# Side chain by side chain: a minibinder for a Cellvibrio protein

The target was the ApeI dehydratase-like domain-containing protein from Cellvibrio.

Target sequence: MNSSERLAQLRNQFSSTHWPRIDALHCREQQCVIDLFIGSDMHWLEGHFPQQPVVAGVVQTHWAGELAKYLFATGDECIRIDNLKFQQVILPGQSLQLTLDYSTGTTTAVKFRYSRDDTLFSEGKLVFNPPAASSDL

Starting minibinder: SEELIRKIREEKEKLIRRVGIDTEEFREFLDFVIDIALMGFRYFEGMEDDHALELAKIFLEQAVKFFREMLRLRGQ

All structures here were computed rather than measured, so every effect on binding is a prediction.

## The binder's loop and third helix

The first step was Phe44Leu, in the binder's loop, where the phenylalanine lay against the target's Gly65, Cys78 and Ile81. Predicted binding hardly changed, and the parent sequence, meaning the best design so far, was kept. Leucine reached only Cys78, and the binder's Met39 lost contact with the target's Trp44, suggesting that the missing contacts had contributed little.

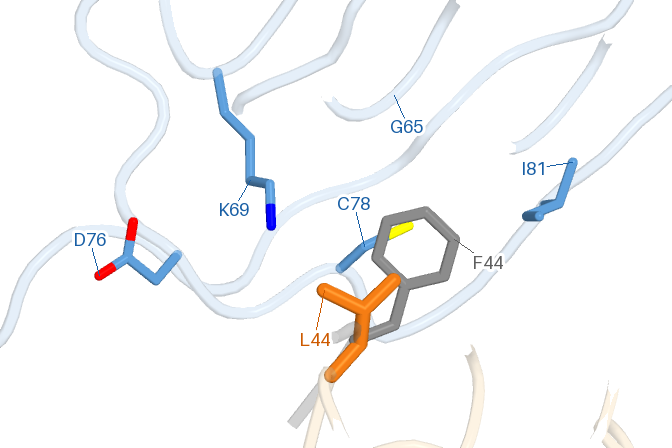
Phe44Leu, with the old side chain in gray, the new one in orange, and target residues including Gly65, Cys78 and Ile81 in blue. Dashes in these pictures mark polar contacts in a single prediction; only those that persist from model to model count as bonds in the text.

Met47Val shortened a loop side chain that rested on the target's Ile79. The variant was level with the parent by the score and was set aside. Valine still touched Ile79, so methionine's length seemed unnecessary. A new backbone hydrogen bond from the binder's Gly46 to the target's Glu77 brought no evident benefit.

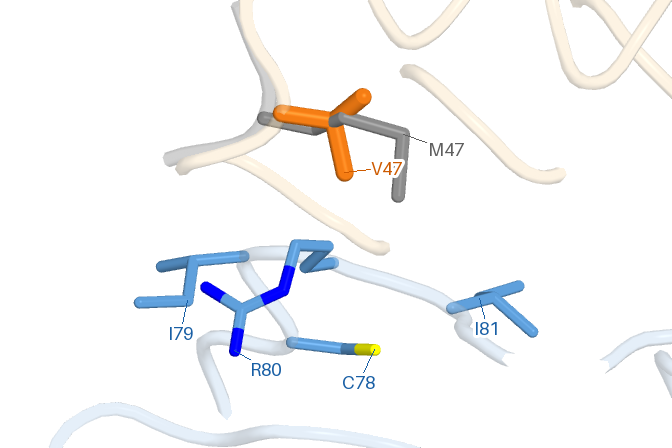
Met47Val beside the target's Ile79, Arg80 and Ile81.

In the third helix, Phe59Tyr added a hydroxyl to a ring surrounded by the target's Gly57, Val58, Thr61, Leu84 and Phe86. It was expected neither to help nor to hurt, and phenylalanine stayed. Tyrosine kept those neighbors and hydrogen-bonded to Thr61. A hydroxyl gives up water on entering an interface, and the new bond may only have repaid that cost.

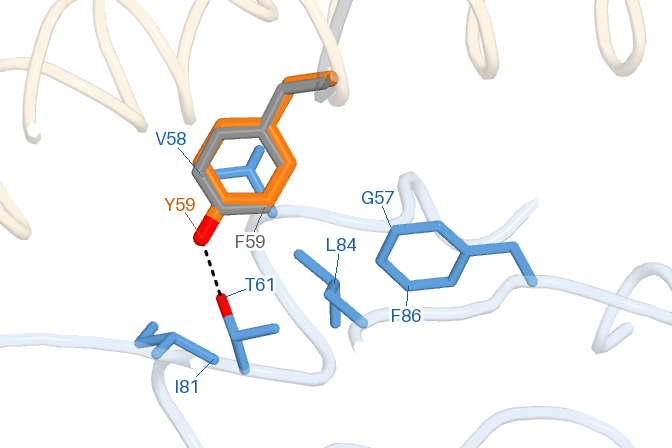
Phe59Tyr among the target's Val58, Thr61, Leu84 and Phe86.

Glu69Arg reversed the charge of a binder residue leaning on the target's Val89. The design was predicted to bind about as well as before and was not adopted. Arginine also lay on Val89, a contact that probably relies on the carbon stem of either side chain. Elsewhere, the binder lost some packing and the hydrogen bond from its Lys65 to the backbone of the target's Phe86.

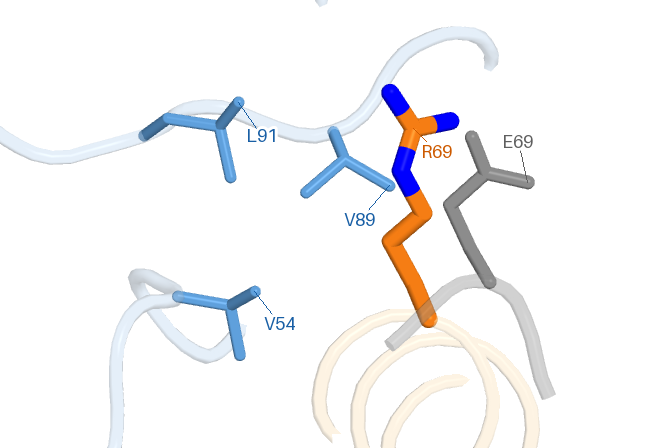
Glu69Arg near the target's Val54, Val89 and Leu91.

Near the end of the same helix, Leu73Ile moved the branch point of a side chain touching the target's Gln52 and Leu91. The modelled interface held steady, so leucine remained. Isoleucine kept only Gln52, while the binder's Val33 picked up the target's Val58, possibly an even trade.

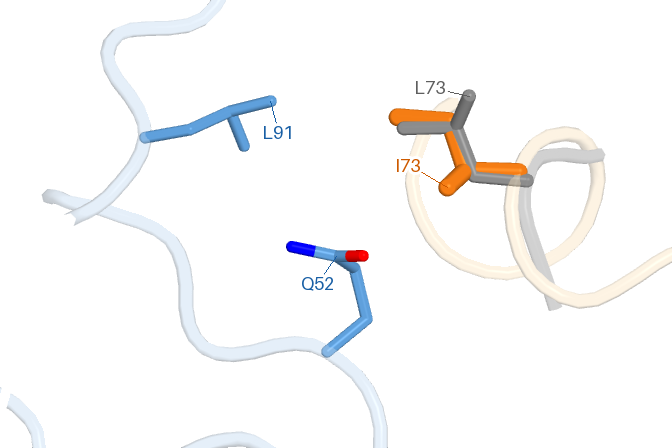
Leu73Ile with the target's Gln52 and Leu91.

Back in the loop, Glu45Thr replaced a residue that merely grazed the target's Asp76, Glu77 and Cys78. The prediction was essentially unchanged, and the parent sequence stood. Threonine only brushed Glu77, as might be expected of a peripheral position. The binder's Lys65 lost its hydrogen bond to the backbone of the target's Gln87 without apparent penalty.

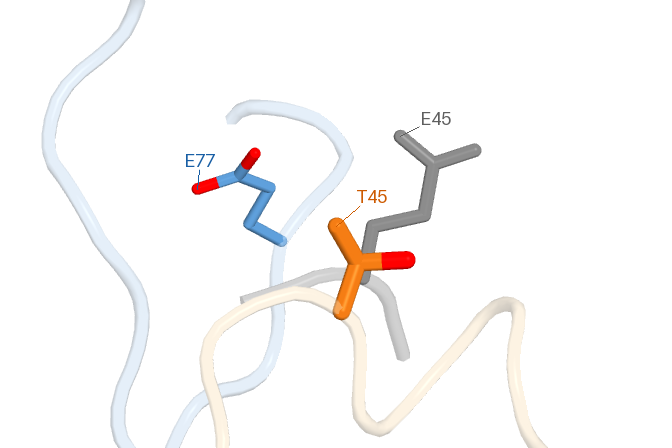
Glu45Thr next to the target's Glu77.

## Around the target's His48 and Ile81

Phe29Tyr, in the binder's second helix, altered a ring nestled against the target's His48, Phe49 and Ala56. This variant was predicted to bind more tightly and became the parent sequence. Tyrosine touched the same residues and showed no new hydrogen bond to the target, so the contacts did not explain the gain.

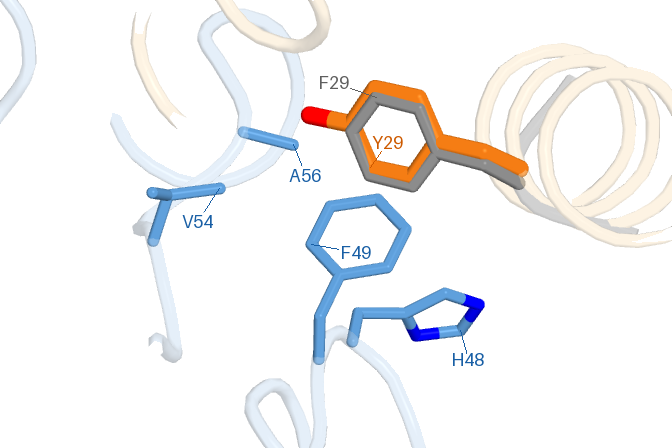
Phe29Tyr beside the target's His48, Phe49 and Ala56.

Next came His51Met, in the third helix. The binder's histidine lay against the target's Arg80 and hydrogen-bonded to the backbone of Ile81, both in a strand. The design was predicted to bind far worse and was dropped. Methionine preserved the Arg80 contact but lost the hydrogen bond. Exposed strand backbone favors a well-placed polar partner, and removing one was plausibly part of the cost.

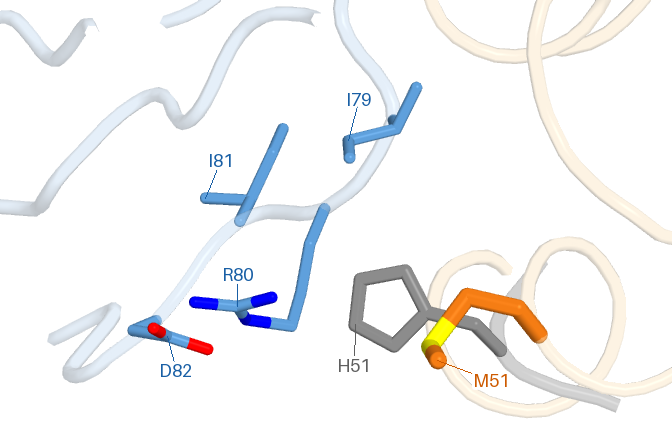
His51Met along the target's Ile79, Arg80, Ile81 and Asp82.

Lys65Leu exchanged the binder lysine that hydrogen-bonded to the backbone of the target's Phe86 and Gln87. The substitution was expected to hurt, so lysine was retained. Leucine, shorter and with no side-chain donor, found no lasting contact with the target. Earlier steps had lost either bond without a penalty, so perhaps losing both was what mattered.

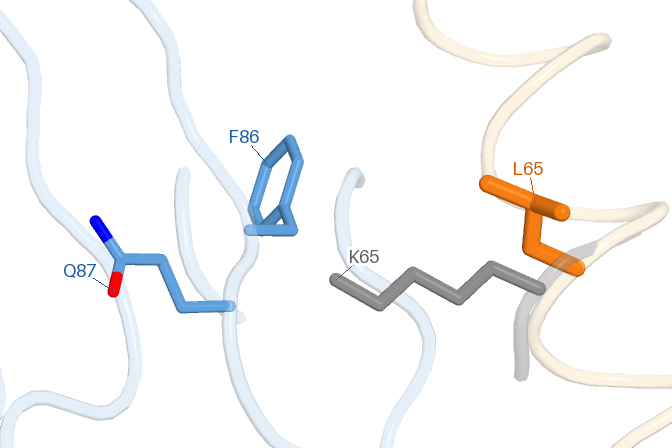
Lys65Leu opposite the target's Phe86 and Gln87.

His51Tyr returned to the binder histidine that met the target's Arg80 and the backbone of Ile81. By the score, the variant was greatly inferior, and histidine again stayed. Yet tyrosine kept both the packing and the hydrogen bond, leaving the result unexplained by contacts alone. Together with methionine, it suggested that this site needs histidine's particular size and bonding geometry.

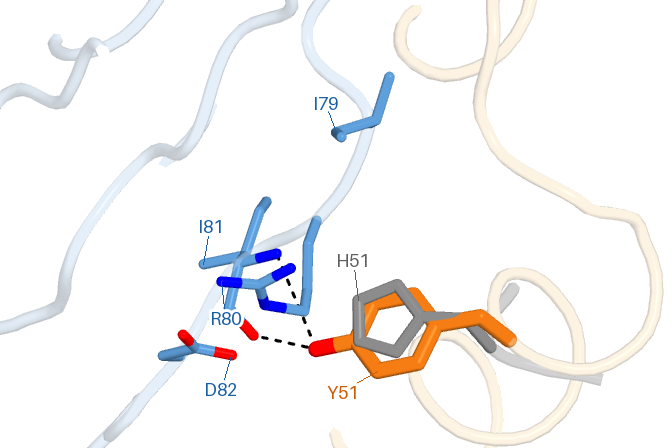
His51Tyr with the target's Arg80, Ile81 and Asp82.

In the second helix, Phe32Ile substituted a branched aliphatic side chain for a ring touching the target's Trp44, His48 and Val59. The modelled interface deteriorated sharply, and the change was discarded. Isoleucine reached only His48, although the binder's Ile36 took up contact with Val59. The reach and flat face of phenylalanine probably suited these largely aromatic surroundings better.

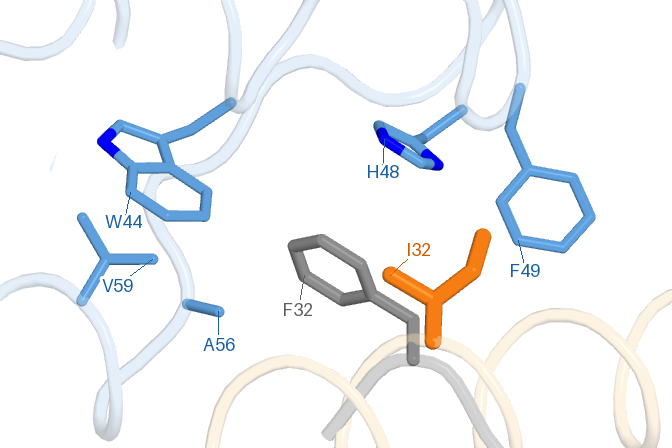
Phe32Ile among the target's Trp44, His48 and Val59.

## The target's His62 helix and the neighboring strand

Phe44Trp enlarged a binder loop residue that, in the current parent, touched only the target's Cys78. The variant was predicted to bind more weakly and was not kept. This happened even though tryptophan spread across the target's Thr61, His62, Cys78 and Ile81. Since the smaller leucine had been tolerated, the position may have a size limit, beyond which extra contact comes with strain.

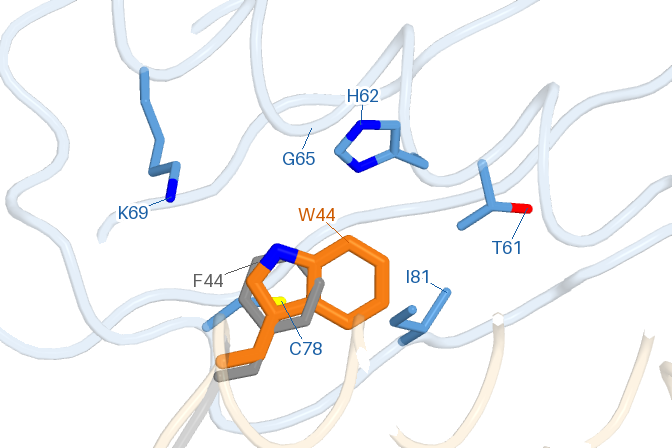
Phe44Trp near the target's Thr61, His62, Cys78 and Ile81.

Ile36Tyr changed a second-helix residue that sat against the target's Trp44 and Val58. The design was predicted to bind much more tightly and became the parent sequence, now carrying Tyr29 and Tyr36. The new ring lay against the target's Val58, Val59 and His62 and hydrogen-bonded to that histidine.

Nearby binder residues joined in: the Gly40 backbone also bonded to His62, Phe41 settled against it, and Tyr43 met the target's Gly65. Neither position 36 nor the binder's Phe32 still touched the target's Trp44. The likely explanation is that a longer side chain with a polar tip seated this whole stretch more snugly along the target's helix.

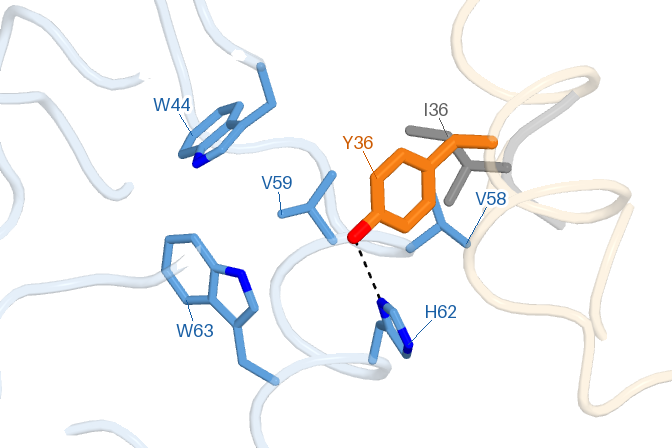
Ile36Tyr with the target's Trp44, Val58, Val59 and His62.

Leu55Phe placed a ring in the third helix where leucine rested on the target's Ile81. It was expected to hurt badly and went no further. Phenylalanine still touched Ile81, but among other shifts, the binder's His51 lost its hydrogen bond to that residue's backbone. Extra bulk one turn from His51 may have pushed the helix off the strand.

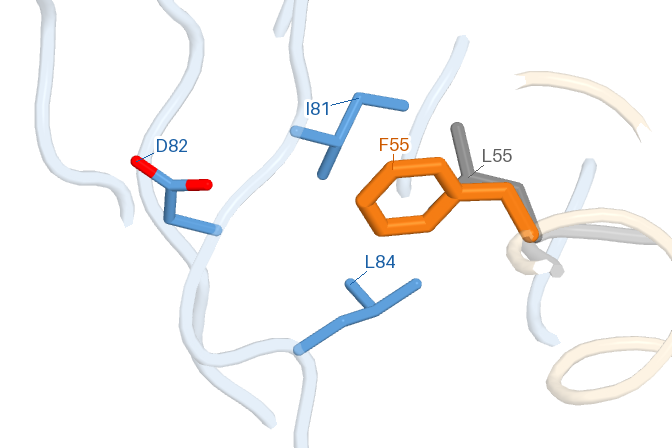
Leu55Phe beside the target's Ile81, Asp82 and Leu84.

In the loop, Tyr43Arg replaced a binder ring that lay across the target's His62, Gly65, Lys69 and Cys78 and hydrogen-bonded to its Glu66. The result was inferior by the score, so tyrosine stayed. Arginine formed a salt bridge with Glu66 but brought its positive charge close to Lys69, and the binder's Tyr36 and Gly40 both lost their bonds to His62. The salt bridge apparently could not make up for those changes and the ring's broad packing.

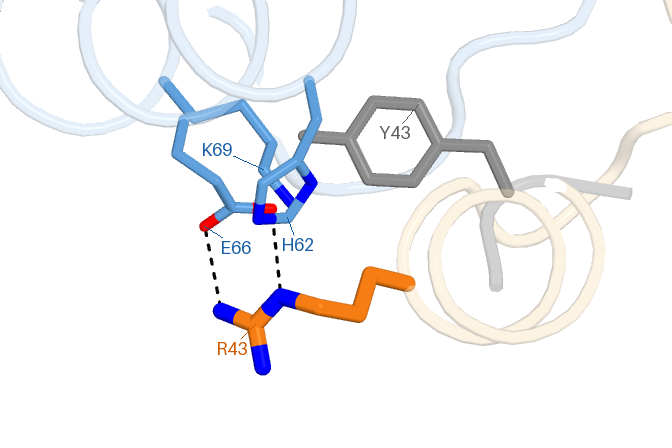
Tyr43Arg near the target's His62, Glu66 and Lys69, with the old binder laid onto the new pose.

## From the target's Gly57 to the surrounding surface

Phe66Glu put a charge in the binder's third helix, where phenylalanine touched the target's Val54, Gln88 and Val89. The modelled interface improved, and the substitution joined the two new tyrosines in the parent sequence. Glutamate lay against the target's Ala56 and Val89 and hydrogen-bonded to the backbone of Gly57. That glycine begins a helix, where backbone NH groups lack their usual partners, so a carboxylate probably suited the spot by capping it.

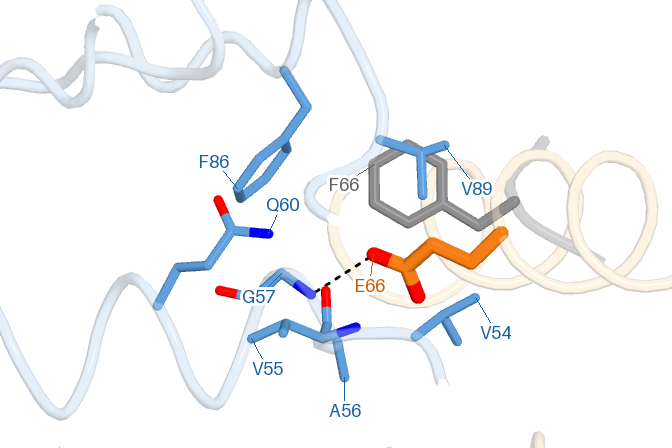
Phe66Glu among the target's Val54, Ala56, Gly57 and Val89.

Phe32Gln introduced an amide in place of a binder ring that by now touched only the target's His48. This design was predicted to bind worse, and phenylalanine was kept. Glutamine held the contact and added a hydrogen bond to His48. However, while the binder's Phe41 and Tyr43 gained packing, its Tyr36 and Gly40 lost their bonds to the target's His62. Taken with the isoleucine result, this suggested that the ring helps position the second helix.

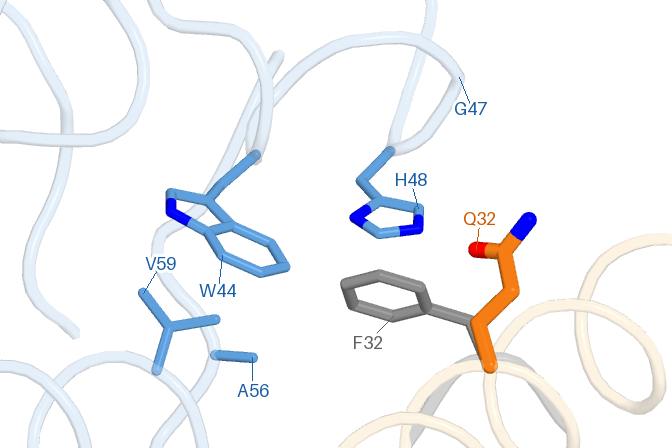
Phe32Gln beside the target's Trp44, His48 and Val59.

Gly40Lys added a long side chain where the binder's backbone hydrogen-bonded to the target's His62. Predicted binding stayed about the same, and glycine remained. The bond survived, as a backbone interaction can when the side chain changes, and lysine made no further contact. The binder's Tyr43 lost a bond to the backbone of the target's Gly65, seemingly at little cost.

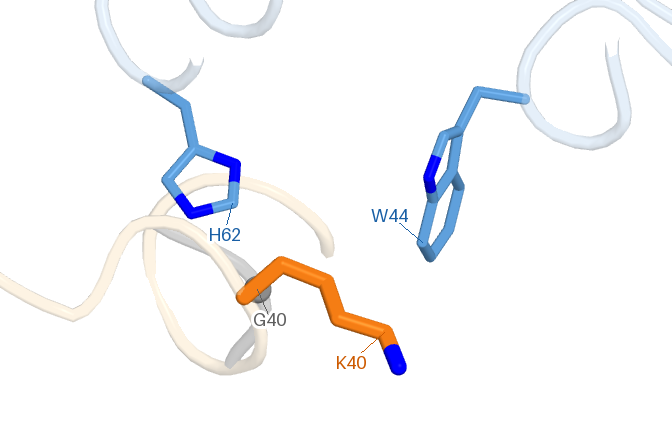
Gly40Lys with the target's Trp44 and His62.

Near the binder's C terminus, Arg74Trp replaced a residue that only skimmed the target's Phe49 and Pro50. The variant was neither superior nor inferior by the score and was not carried forward. Tryptophan met the target's Gln51, as did the binder's Glu25 and Met70, while its Tyr43 traded some contacts for another. Added contact at this rim may have been too exposed to count for much.

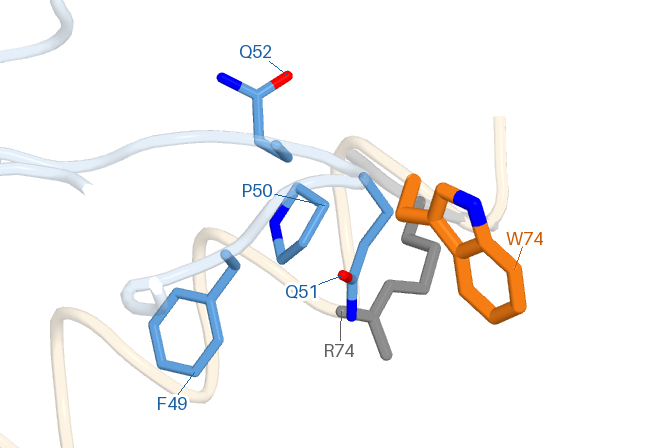
Arg74Trp near the target's Phe49, Pro50 and Gln51.

## What this target wants from a binder

The best design of the series combined Phe29Tyr, Ile36Tyr and Phe66Glu. It was predicted to bind far better than the start, with a confidently modelled interface.

Final minibinder: SEELIRKIREEKEKLIRRVGIDTEEFREYLDFVIDYALMGFRYFEGMEDDHALELAKIFLEQAVKEFREMLRLRGQ

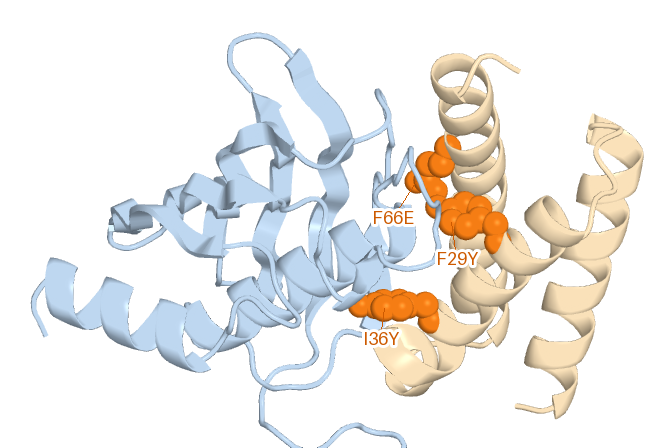
The whole final complex, with the target in pale blue, the binder in pale orange, and side chains that differ from the start as orange spheres.

On the binder's second helix, the predictions favored aromatic side chains: Tyr29 against the target's His48 and Phe49, Phe32 against His48, and above all Tyr36, which covered the target's Val58 and Val59 while bonding to His62. In the binder's loop, they favored tyrosine over arginine at position 43, lying across the target's Gly65, Glu66 and Lys69.

On the third helix, they favored polar side chains matched to the target's backbone, with His51 bonding to Ile81 and the binder's Glu66 to Gly57. Lysine was also preferred to leucine at position 65, although its bonds were absent from the final model. Between these polar anchors, the binder's Leu55 covered Ile81, and its Phe59 sat among the target's Val58, Leu84 and Phe86, where tyrosine served about equally well.

Binder positions 40, 45, 47, 69, 73 and 74 each tolerated the one alternative tried. The predictions argued against replacing His51 with methionine or tyrosine, removing the rings at 32 or 43, and adding bulk at 44 or 55. Extra contacts alone were a poor guide: the models favored side chains that fitted their own site while leaving the hydrogen bonds to the target's His62 and Ile81 undisturbed.